The target is an addiction module antitoxin from Hyphomicrobiales, or possibly one domain of that protein.

Target sequence: MTIETTKWDASEFLDSEEAIFAYIEAAFEDGDPAIITHALGNVARARGMTSIAKDAGVTREALYKALSDKGDPKLSTLLGVMKALGLRLTAEAAPKDNYAEARLAG

Starting minibinder, 76 residues: SIEVEKAYAKARILLIKAYISSGKVLMETLQELRELAKKYYSSFSEKQKQVAREELVEFDKKSGLSLKIVDVIFPN

This is the structural model for those sequences.
């Protein structure tokens, strides 16, 4: 099954730095690698796959493959793409599920 | 506003997730999208509303399920 959401989504939504950063942030909050790679692919296509690939130090073809919904990019490729987009990858502690409000089931 | 733009971005991510999901995960994703839309959809720009509705209609067609969910998720 081929996903065809990238053609019109990228051009209309991802036209500002703020929109791009919010989009990528939402993808990482989801955490599923397939979502993350798909979202980064949309952004790379919107900003210019050739330019992103050059800045990330890979060929355009390698970038297309790595950022498909079935792609599994190497960490170096991911970091290169992030840097090309003006982003830095950092780590935060995951939220603990301590006490949390003892929410009553309704 | 920034909050609305973040909500719109999340809605777009949930649509991607719906495209690559099936079964229970798909249904949970659509429910999450509906909850997001209940809170923020009325605050989206007209262009954002149009894009969101068009994408959900296209998803419904491509899913083969003919869910007719666009007005449930994005009421107008």
């Amino acid at each position: 099954m081929t996903i065809e959401t990238t053609k019109w989504d990228a051009s209309e939504f991802l036209d500002s730095e703020e929109a791009i950063f919010a989009y990528i942030e939402a993808a990482f909050e989801d955490g599923d690698p397939a979502i993350i790679t798909h979202a980064l692919g949309n952004v790379a296509r919107a900003r210019g796959m050739t330019s992103i690939a050059k800045d990330a130090g890979v060929t355009r073809e390698a970038l297309y493959k790595a950022l498909s919904d079935k792609g599994d990019p190497k960490l170096s490729t991911l970091l290169g793409v992030m840097k090309a987009l003006g982003l830095r990858l950092t780590a935060e502690a995951a939220p603990k599920d301590n006490y949390a409000e003892a929410r009553l089931a309704g | 506003s920034i909050e609305v733009e973040k909500a719109y971005a999340k809605a777009r991510i949930l649509l991607i997730k719906a495209y690559i999901s099936s079964g229970k995960v798909l249904m949970e994703t659509l429910q999450e999208l509906r909850e997001l839309a209940k809170k923020y959809y009325s605050s989206f720009s007209e262009k954002q509303k149009q894009v969101a509705r068009e994408e959900l209609v296209e998803f419904d067609k491509k899913s083969g399920l003919s869910l007719k969910i666009v007005d449930v998720i994005f009421p107008n």

The site on the target is mostly helical. It combines nonpolar and aromatic side chains (F13, Y23, I35, H38) with many alanines (A10, A19, A22, A26, A27, A34, A39) and several acidic residues (E12, E18, E25, E29, D30). Loops contribute K7, W8, D9 and D69.

All structures and changes in binding described here are computed, and none has been checked by measurement. Every mutation is in the binder, and each mutant is made from the running best and compared with it. The first running best is the starting design, which has no reliably predicted position on the target.

## Mutant 1: I13L

I13, in binder helix 1, has no assignable contacts and becomes its isomer leucine. Predicted affinity falls, and the mutation is dropped. The mutant cannot be placed reliably either, so contacts do not explain the loss.

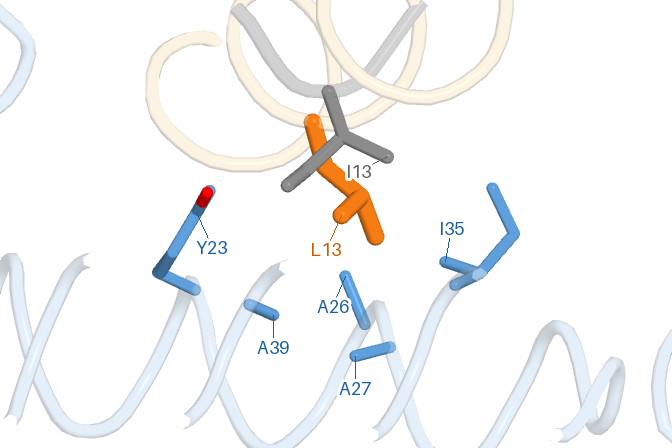
Close-up of I13L, with the old side chain in gray, the new one in orange, and target Y23, A26, A27, I35 and A39 in blue. Throughout, dashed lines are the polar contacts of just the one model drawn; only those that persist from model to model count as bonds in the text.

## Mutant 2: I20V

I20V removes one carbon from a residue farther along helix 1, whose partners are also undefined. The change is computed to be unfavorable, so I20 stays. A loss of nonpolar surface could be the cause, but the complex remains too uncertain to tell.

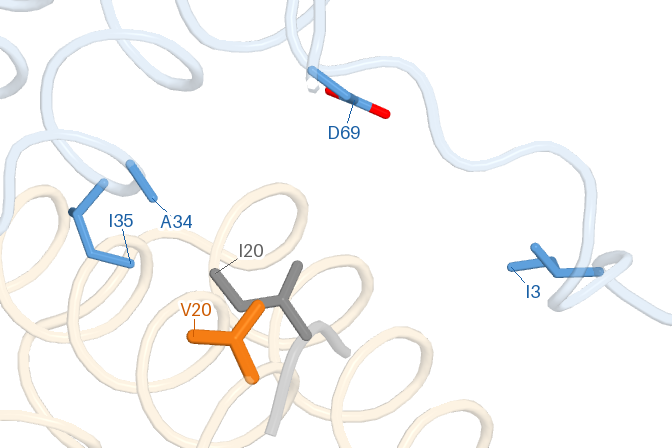
I20V is shown with target I3, A34, I35 and D69.

## Mutant 3: I13F

An aromatic ring replaces binder I13, still without known contacts. Predicted binding is weaker, and isoleucine is retained. No dependable binding mode emerges, though this result and I13L together suggest that hydrophobicity alone is not enough here.

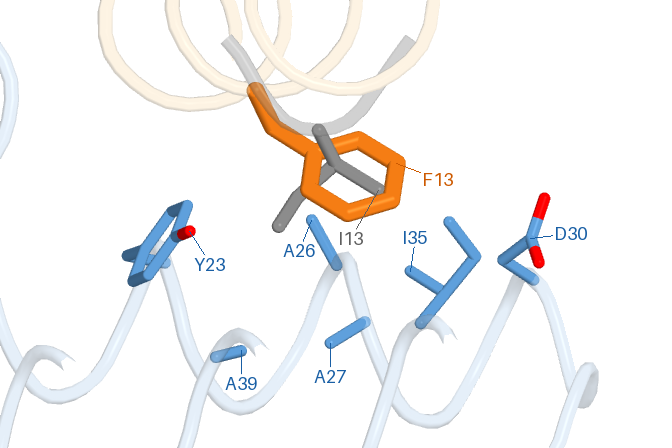
I13F is shown with target Y23, A26, A27, D30, I35 and A39.

## Mutant 4: E55Q

E55Q turns an acid in binder helix 3, with no established partner, into a neutral amide of similar size. Predicted affinity is essentially unchanged, and the mutation is not kept. Removing the charge leaves the binder's placement unresolved.

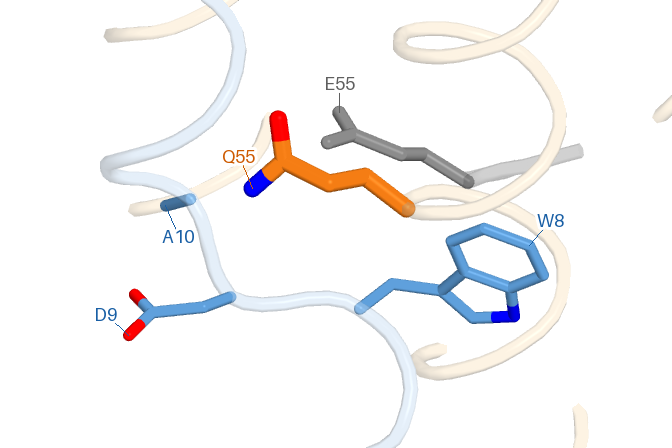
E55Q appears alongside target W8, D9 and A10.

## Mutant 5: Y19I

Binder Y19, in helix 1 and without assignable contacts, trades its phenol ring for a branched aliphatic chain. The swap is predicted to be tolerated but brings no gain, so Y19 stays. The model is again too uncertain to offer a reason.

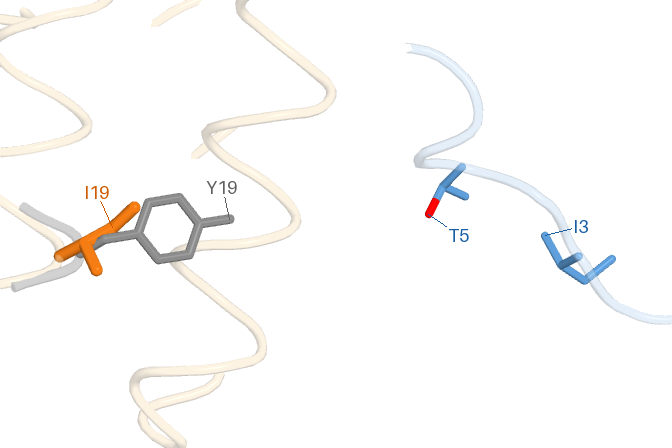
Y19I is drawn with target I3 and T5.

## Mutant 6: K47S

Serine replaces the long, positive K47 in binder helix 3, for which no partner can be named. Predicted binding is about the same, and the starting design remains the running best. The mutant also lacks a settled orientation.

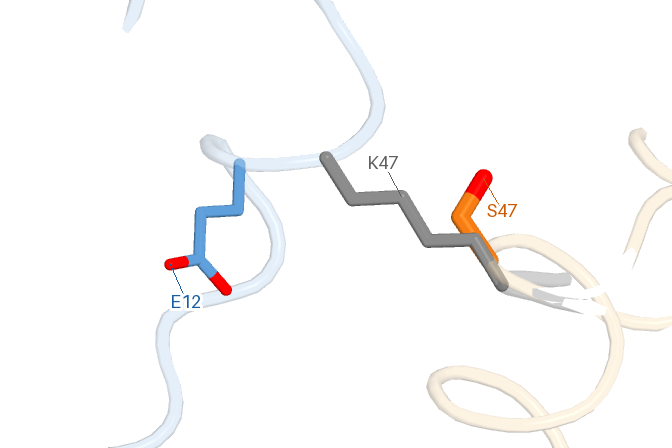
K47S is shown with target E12.

## Mutant 7: E55N

E55N both shortens and neutralizes binder E55, whose contacts are still unknown. The effect is computed to be neutral, and glutamate is kept. The complex stays poorly defined, but the two amide variants suggest that this charge matters little.

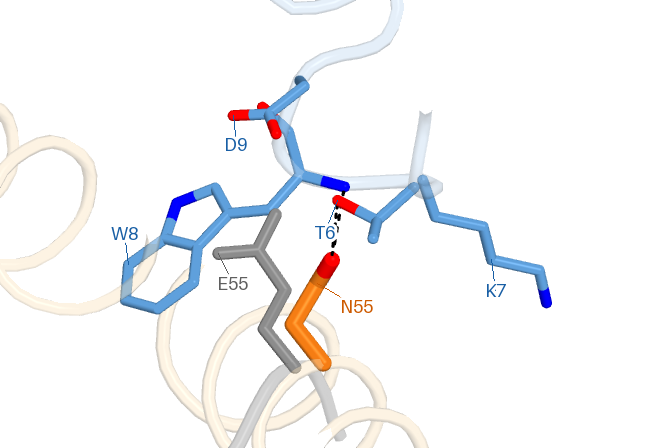
E55N appears with target T6, K7, W8 and D9.

## Mutant 8: I16Y

Tyrosine replaces I16, a residue of binder helix 1 with no assignable contacts. Predicted affinity rises sharply, and this mutant becomes the running best.

The binder now has a well-defined position, with Y16 resting against target I35 and H38. The ring probably reaches farther and offers these residues a broader face than isoleucine can, helping to anchor the helix.

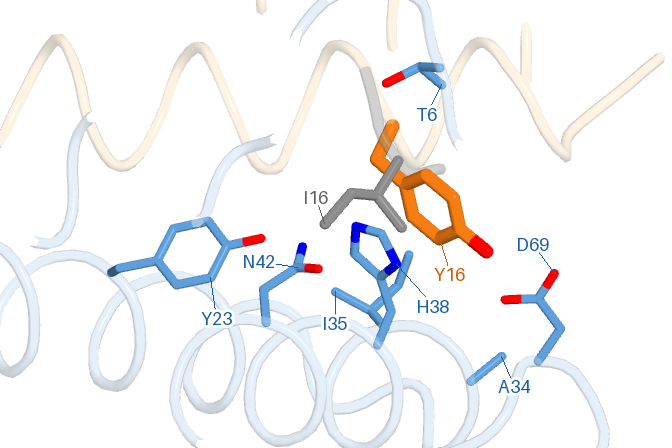
I16Y is shown among target residues including Y23, I35, H38 and D69.

## Mutant 9: E5I

E5, near the start of binder helix 1, makes no consistent target contact and is changed to isoleucine. The mutation is predicted to be advantageous, making I16Y+E5I the running best.

I5 lies against target E18 and A19. Elsewhere, binder R12 gains a salt bridge to target E12 and binder I20 meets target I35, while the bridge from binder E54 to target K7 is lost. Isoleucine plausibly helps both by covering nonpolar surface and by removing a negative charge near E18.

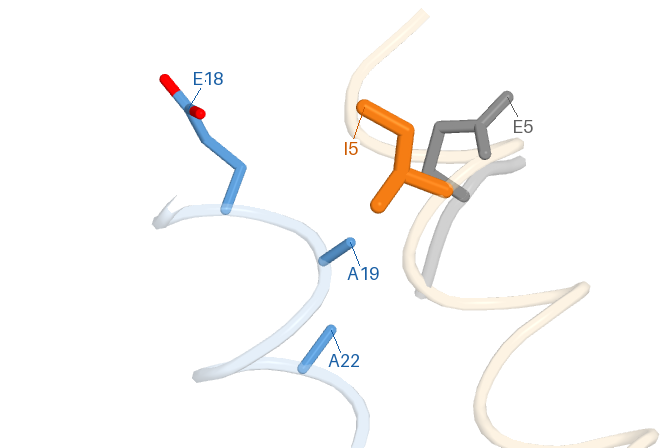
E5I is drawn with target E18, A19 and A22.

## Mutant 10: Y16F

In the running best, binder Y16 touches target W8, I35 and H38 and forms a hydrogen bond to D69. Y16F removes its hydroxyl. Predicted binding is weaker, so tyrosine stays.

F16 keeps I35 and H38 but loses W8 and D69. Binder R12 also parts from target A10 and E12, and binder E55 from W8, although binder K47 gains a salt bridge to E12. The hydroxyl may help hold the ring, and the interface around it, in a productive orientation.

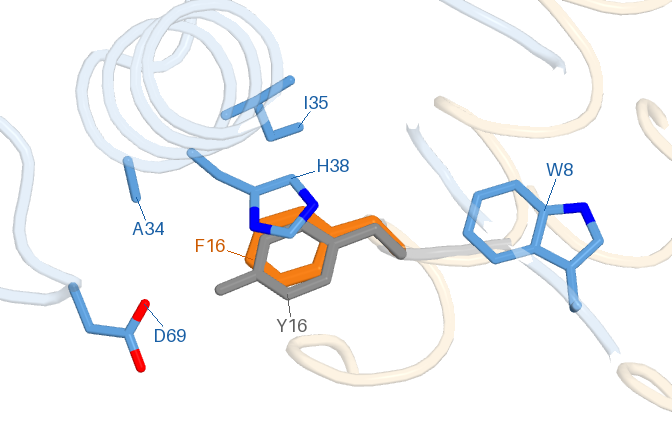
Y16F is shown with target W8, A34, I35, H38 and D69.

## Mutant 11: Y8V

Binder Y8, which sits in helix 1 against target F13, is reduced to valine. This is computed to be unfavorable and is not carried forward.

V8 touches target W8 and F13, but the binder shifts. Its V51 reaches W8, and its R12 gains a salt bridge to target D9 while giving up the D9 backbone hydrogen bond, the A10 contact and the E12 bridge. The larger ring likely supports a better seating of the helix.

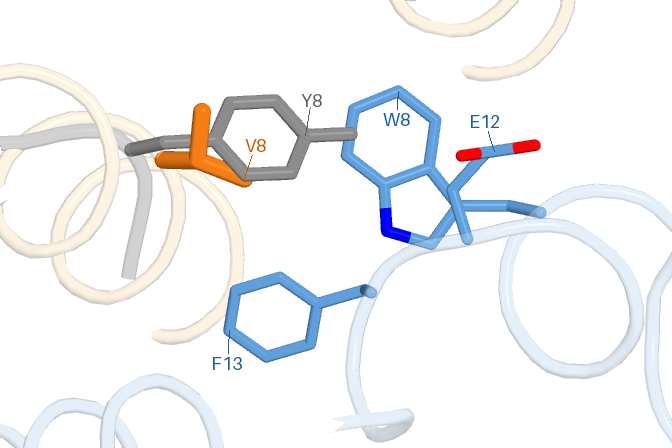
Y8V appears with target W8, E12 and F13.

## Mutant 12: E55T

Binder E55 now leans on target W8, and this mutant puts threonine in its place. Predicted affinity holds about level, and the running best is unchanged. T55 also touches W8, suggesting that this contact needs neither the charge nor the length of glutamate.

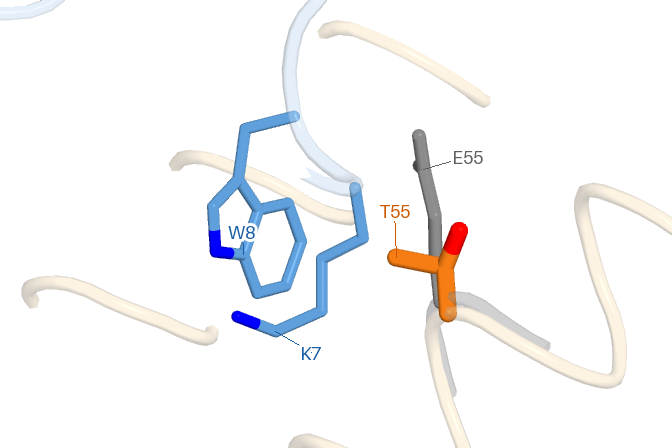
E55T is drawn with target K7 and W8.

## Mutant 13: I13F

I13F is made again, this time in I16Y+E5I, where binder I13 nestles among target Y23, A26, A27 and I35. The mutation is predicted to be severely damaging and is rejected.

F13 touches the same residues, but binder A9 exchanges target F13 for A19, and binder R12 loses its hold on the target's D9 backbone and A10. The ring is probably too bulky for this patch and displaces its neighbors along the helix. Keeping the same partners does not guarantee the same fit.

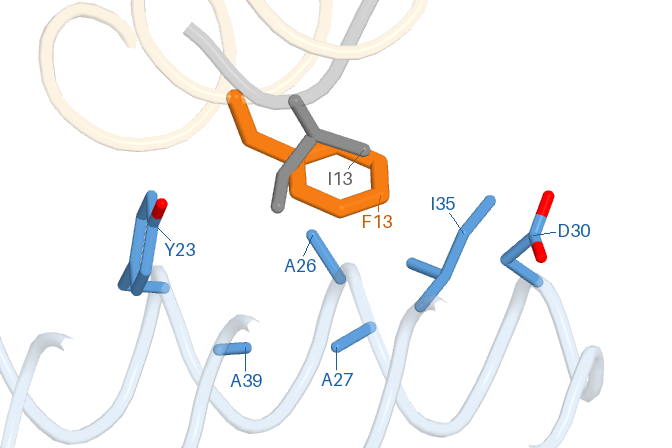
I13F is shown amid target Y23, A26, A27, D30, I35 and A39.

## Mutant 14: A9I

The methyl group of A9, in binder helix 1, contacts target F13, A22 and Y23. A9I enlarges it to a branched chain. Predicted affinity falls steeply, and alanine is kept.

The binder can no longer be placed with confidence. The likely reason is that the helices approach too closely here to leave room for isoleucine.

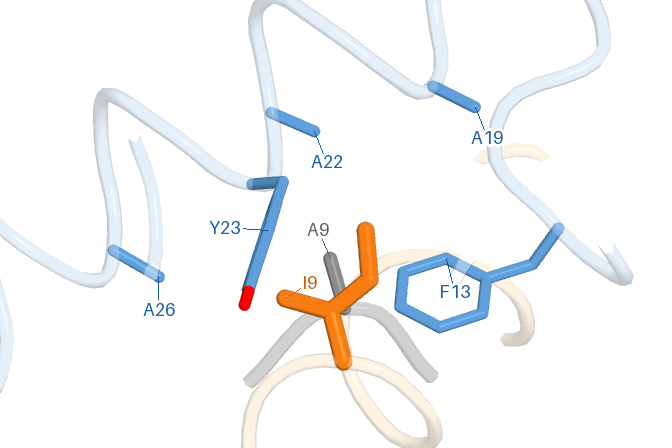
A9I appears with target F13, A19, A22, Y23 and A26.

## Mutant 15: F59V

F59, in binder helix 3, has no persistent contact with the target and becomes valine. Predicted binding is stronger, and I16Y+E5I+F59V is the new running best.

V59 meets target W8, and so does L15 from binder helix 1. The smaller side chain may give the tryptophan room to settle between the two binder helices.

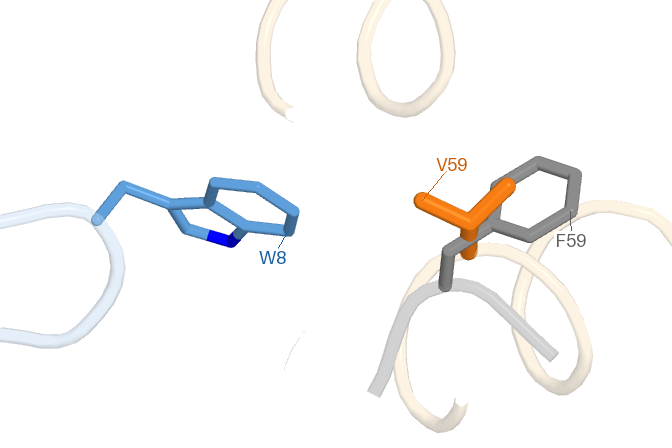
F59V is shown with target W8.

## Mutant 16: K10E

K10E reverses the charge of a binder helix 1 residue that only grazes target A26 and E29. The reversal is predicted to be tolerated, with no clear benefit, and is not adopted. E10 just brushes A26, so the position is probably too peripheral for its charge to matter much.

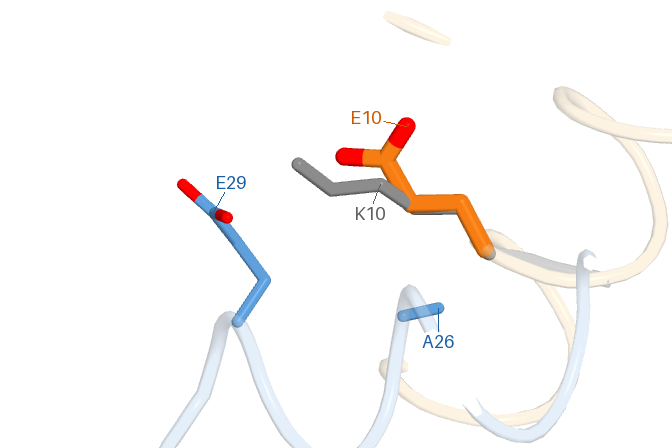
K10E is drawn with target A26 and E29.

## Mutant 17: K17Y

Tyrosine replaces K17 of binder helix 1, which lies along target D30 and I35 and forms a salt bridge with D30. The change is computed to be unfavorable, and lysine stays.

Y17 touches target D32 and I35 but cannot form the bridge. Binder Y16 and I20 also lose I35, and binder L15 loses target W8. Lysine seems to suit this spot because it pairs with the acid while its slender chain leaves I35 accessible to neighboring residues.

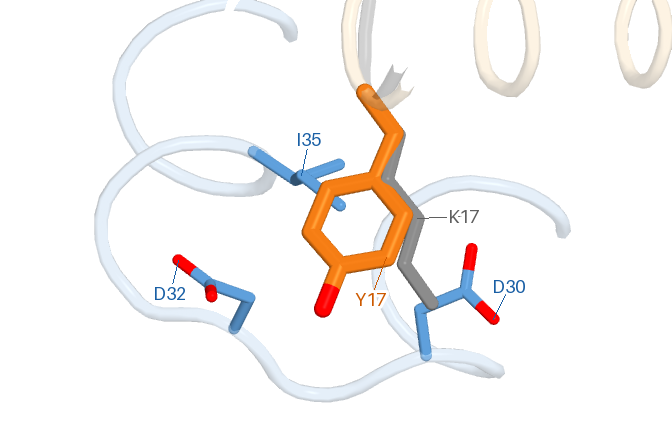
K17Y is shown with target D30, D32 and I35.

## The resulting design

The best of the series is I16Y+E5I+F59V. It has a confidently modelled interface, and its predicted binding is far stronger than that of the starting design.

Final sequence: SIEVIKAYAKARILLYKAYISSGKVLMETLQELRELAKKYYSSFSEKQKQVAREELVEVDKKSGLSLKIVDVIFPN

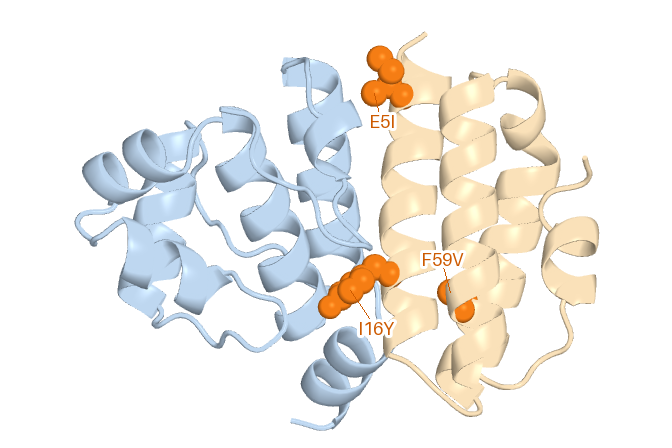
The whole final complex is shown with the target in pale blue, the binder in pale orange, and the side chains that differ from the start as orange spheres.

## What the target wants

The predictions favor a binder whose helix 1 presents a nonpolar face closely matched in size to the target's surface. That means isoleucine at position 5 against target E18 and A19, a small alanine at 9 among F13, A22 and Y23, and isoleucine at 13 on the patch formed by Y23, A26, A27 and I35. Tyrosine is preferred at 8, against target F13, and especially at 16, against W8, I35 and H38. The hydroxyl at 16 appears useful, although its hydrogen bond to D69 is not seen in the final model.

Target W8 is a second focus, surrounded by binder L15, Y16 and Y19 from helix 1 and E55 and V59 from helix 3. Valine is favored over phenylalanine at 59. Salt bridges complete the modelled interface, joining binder R12 to target E12, binder K17 to target D30, and binder E58 to target K7, though only K17 among these is tested by mutation.

Binder positions 10 and 55 accept the substitutions tried. So do 19 and 47, while 20 prefers isoleucine to valine, but those three are tested only in a design with no defined placement. Above all, the predictions argue against added bulk at 9 and 13. They also disfavor leucine at 13, valine at 8, glutamate at 5, loss of the hydroxyl at 16, and tyrosine in place of the lysine at 17.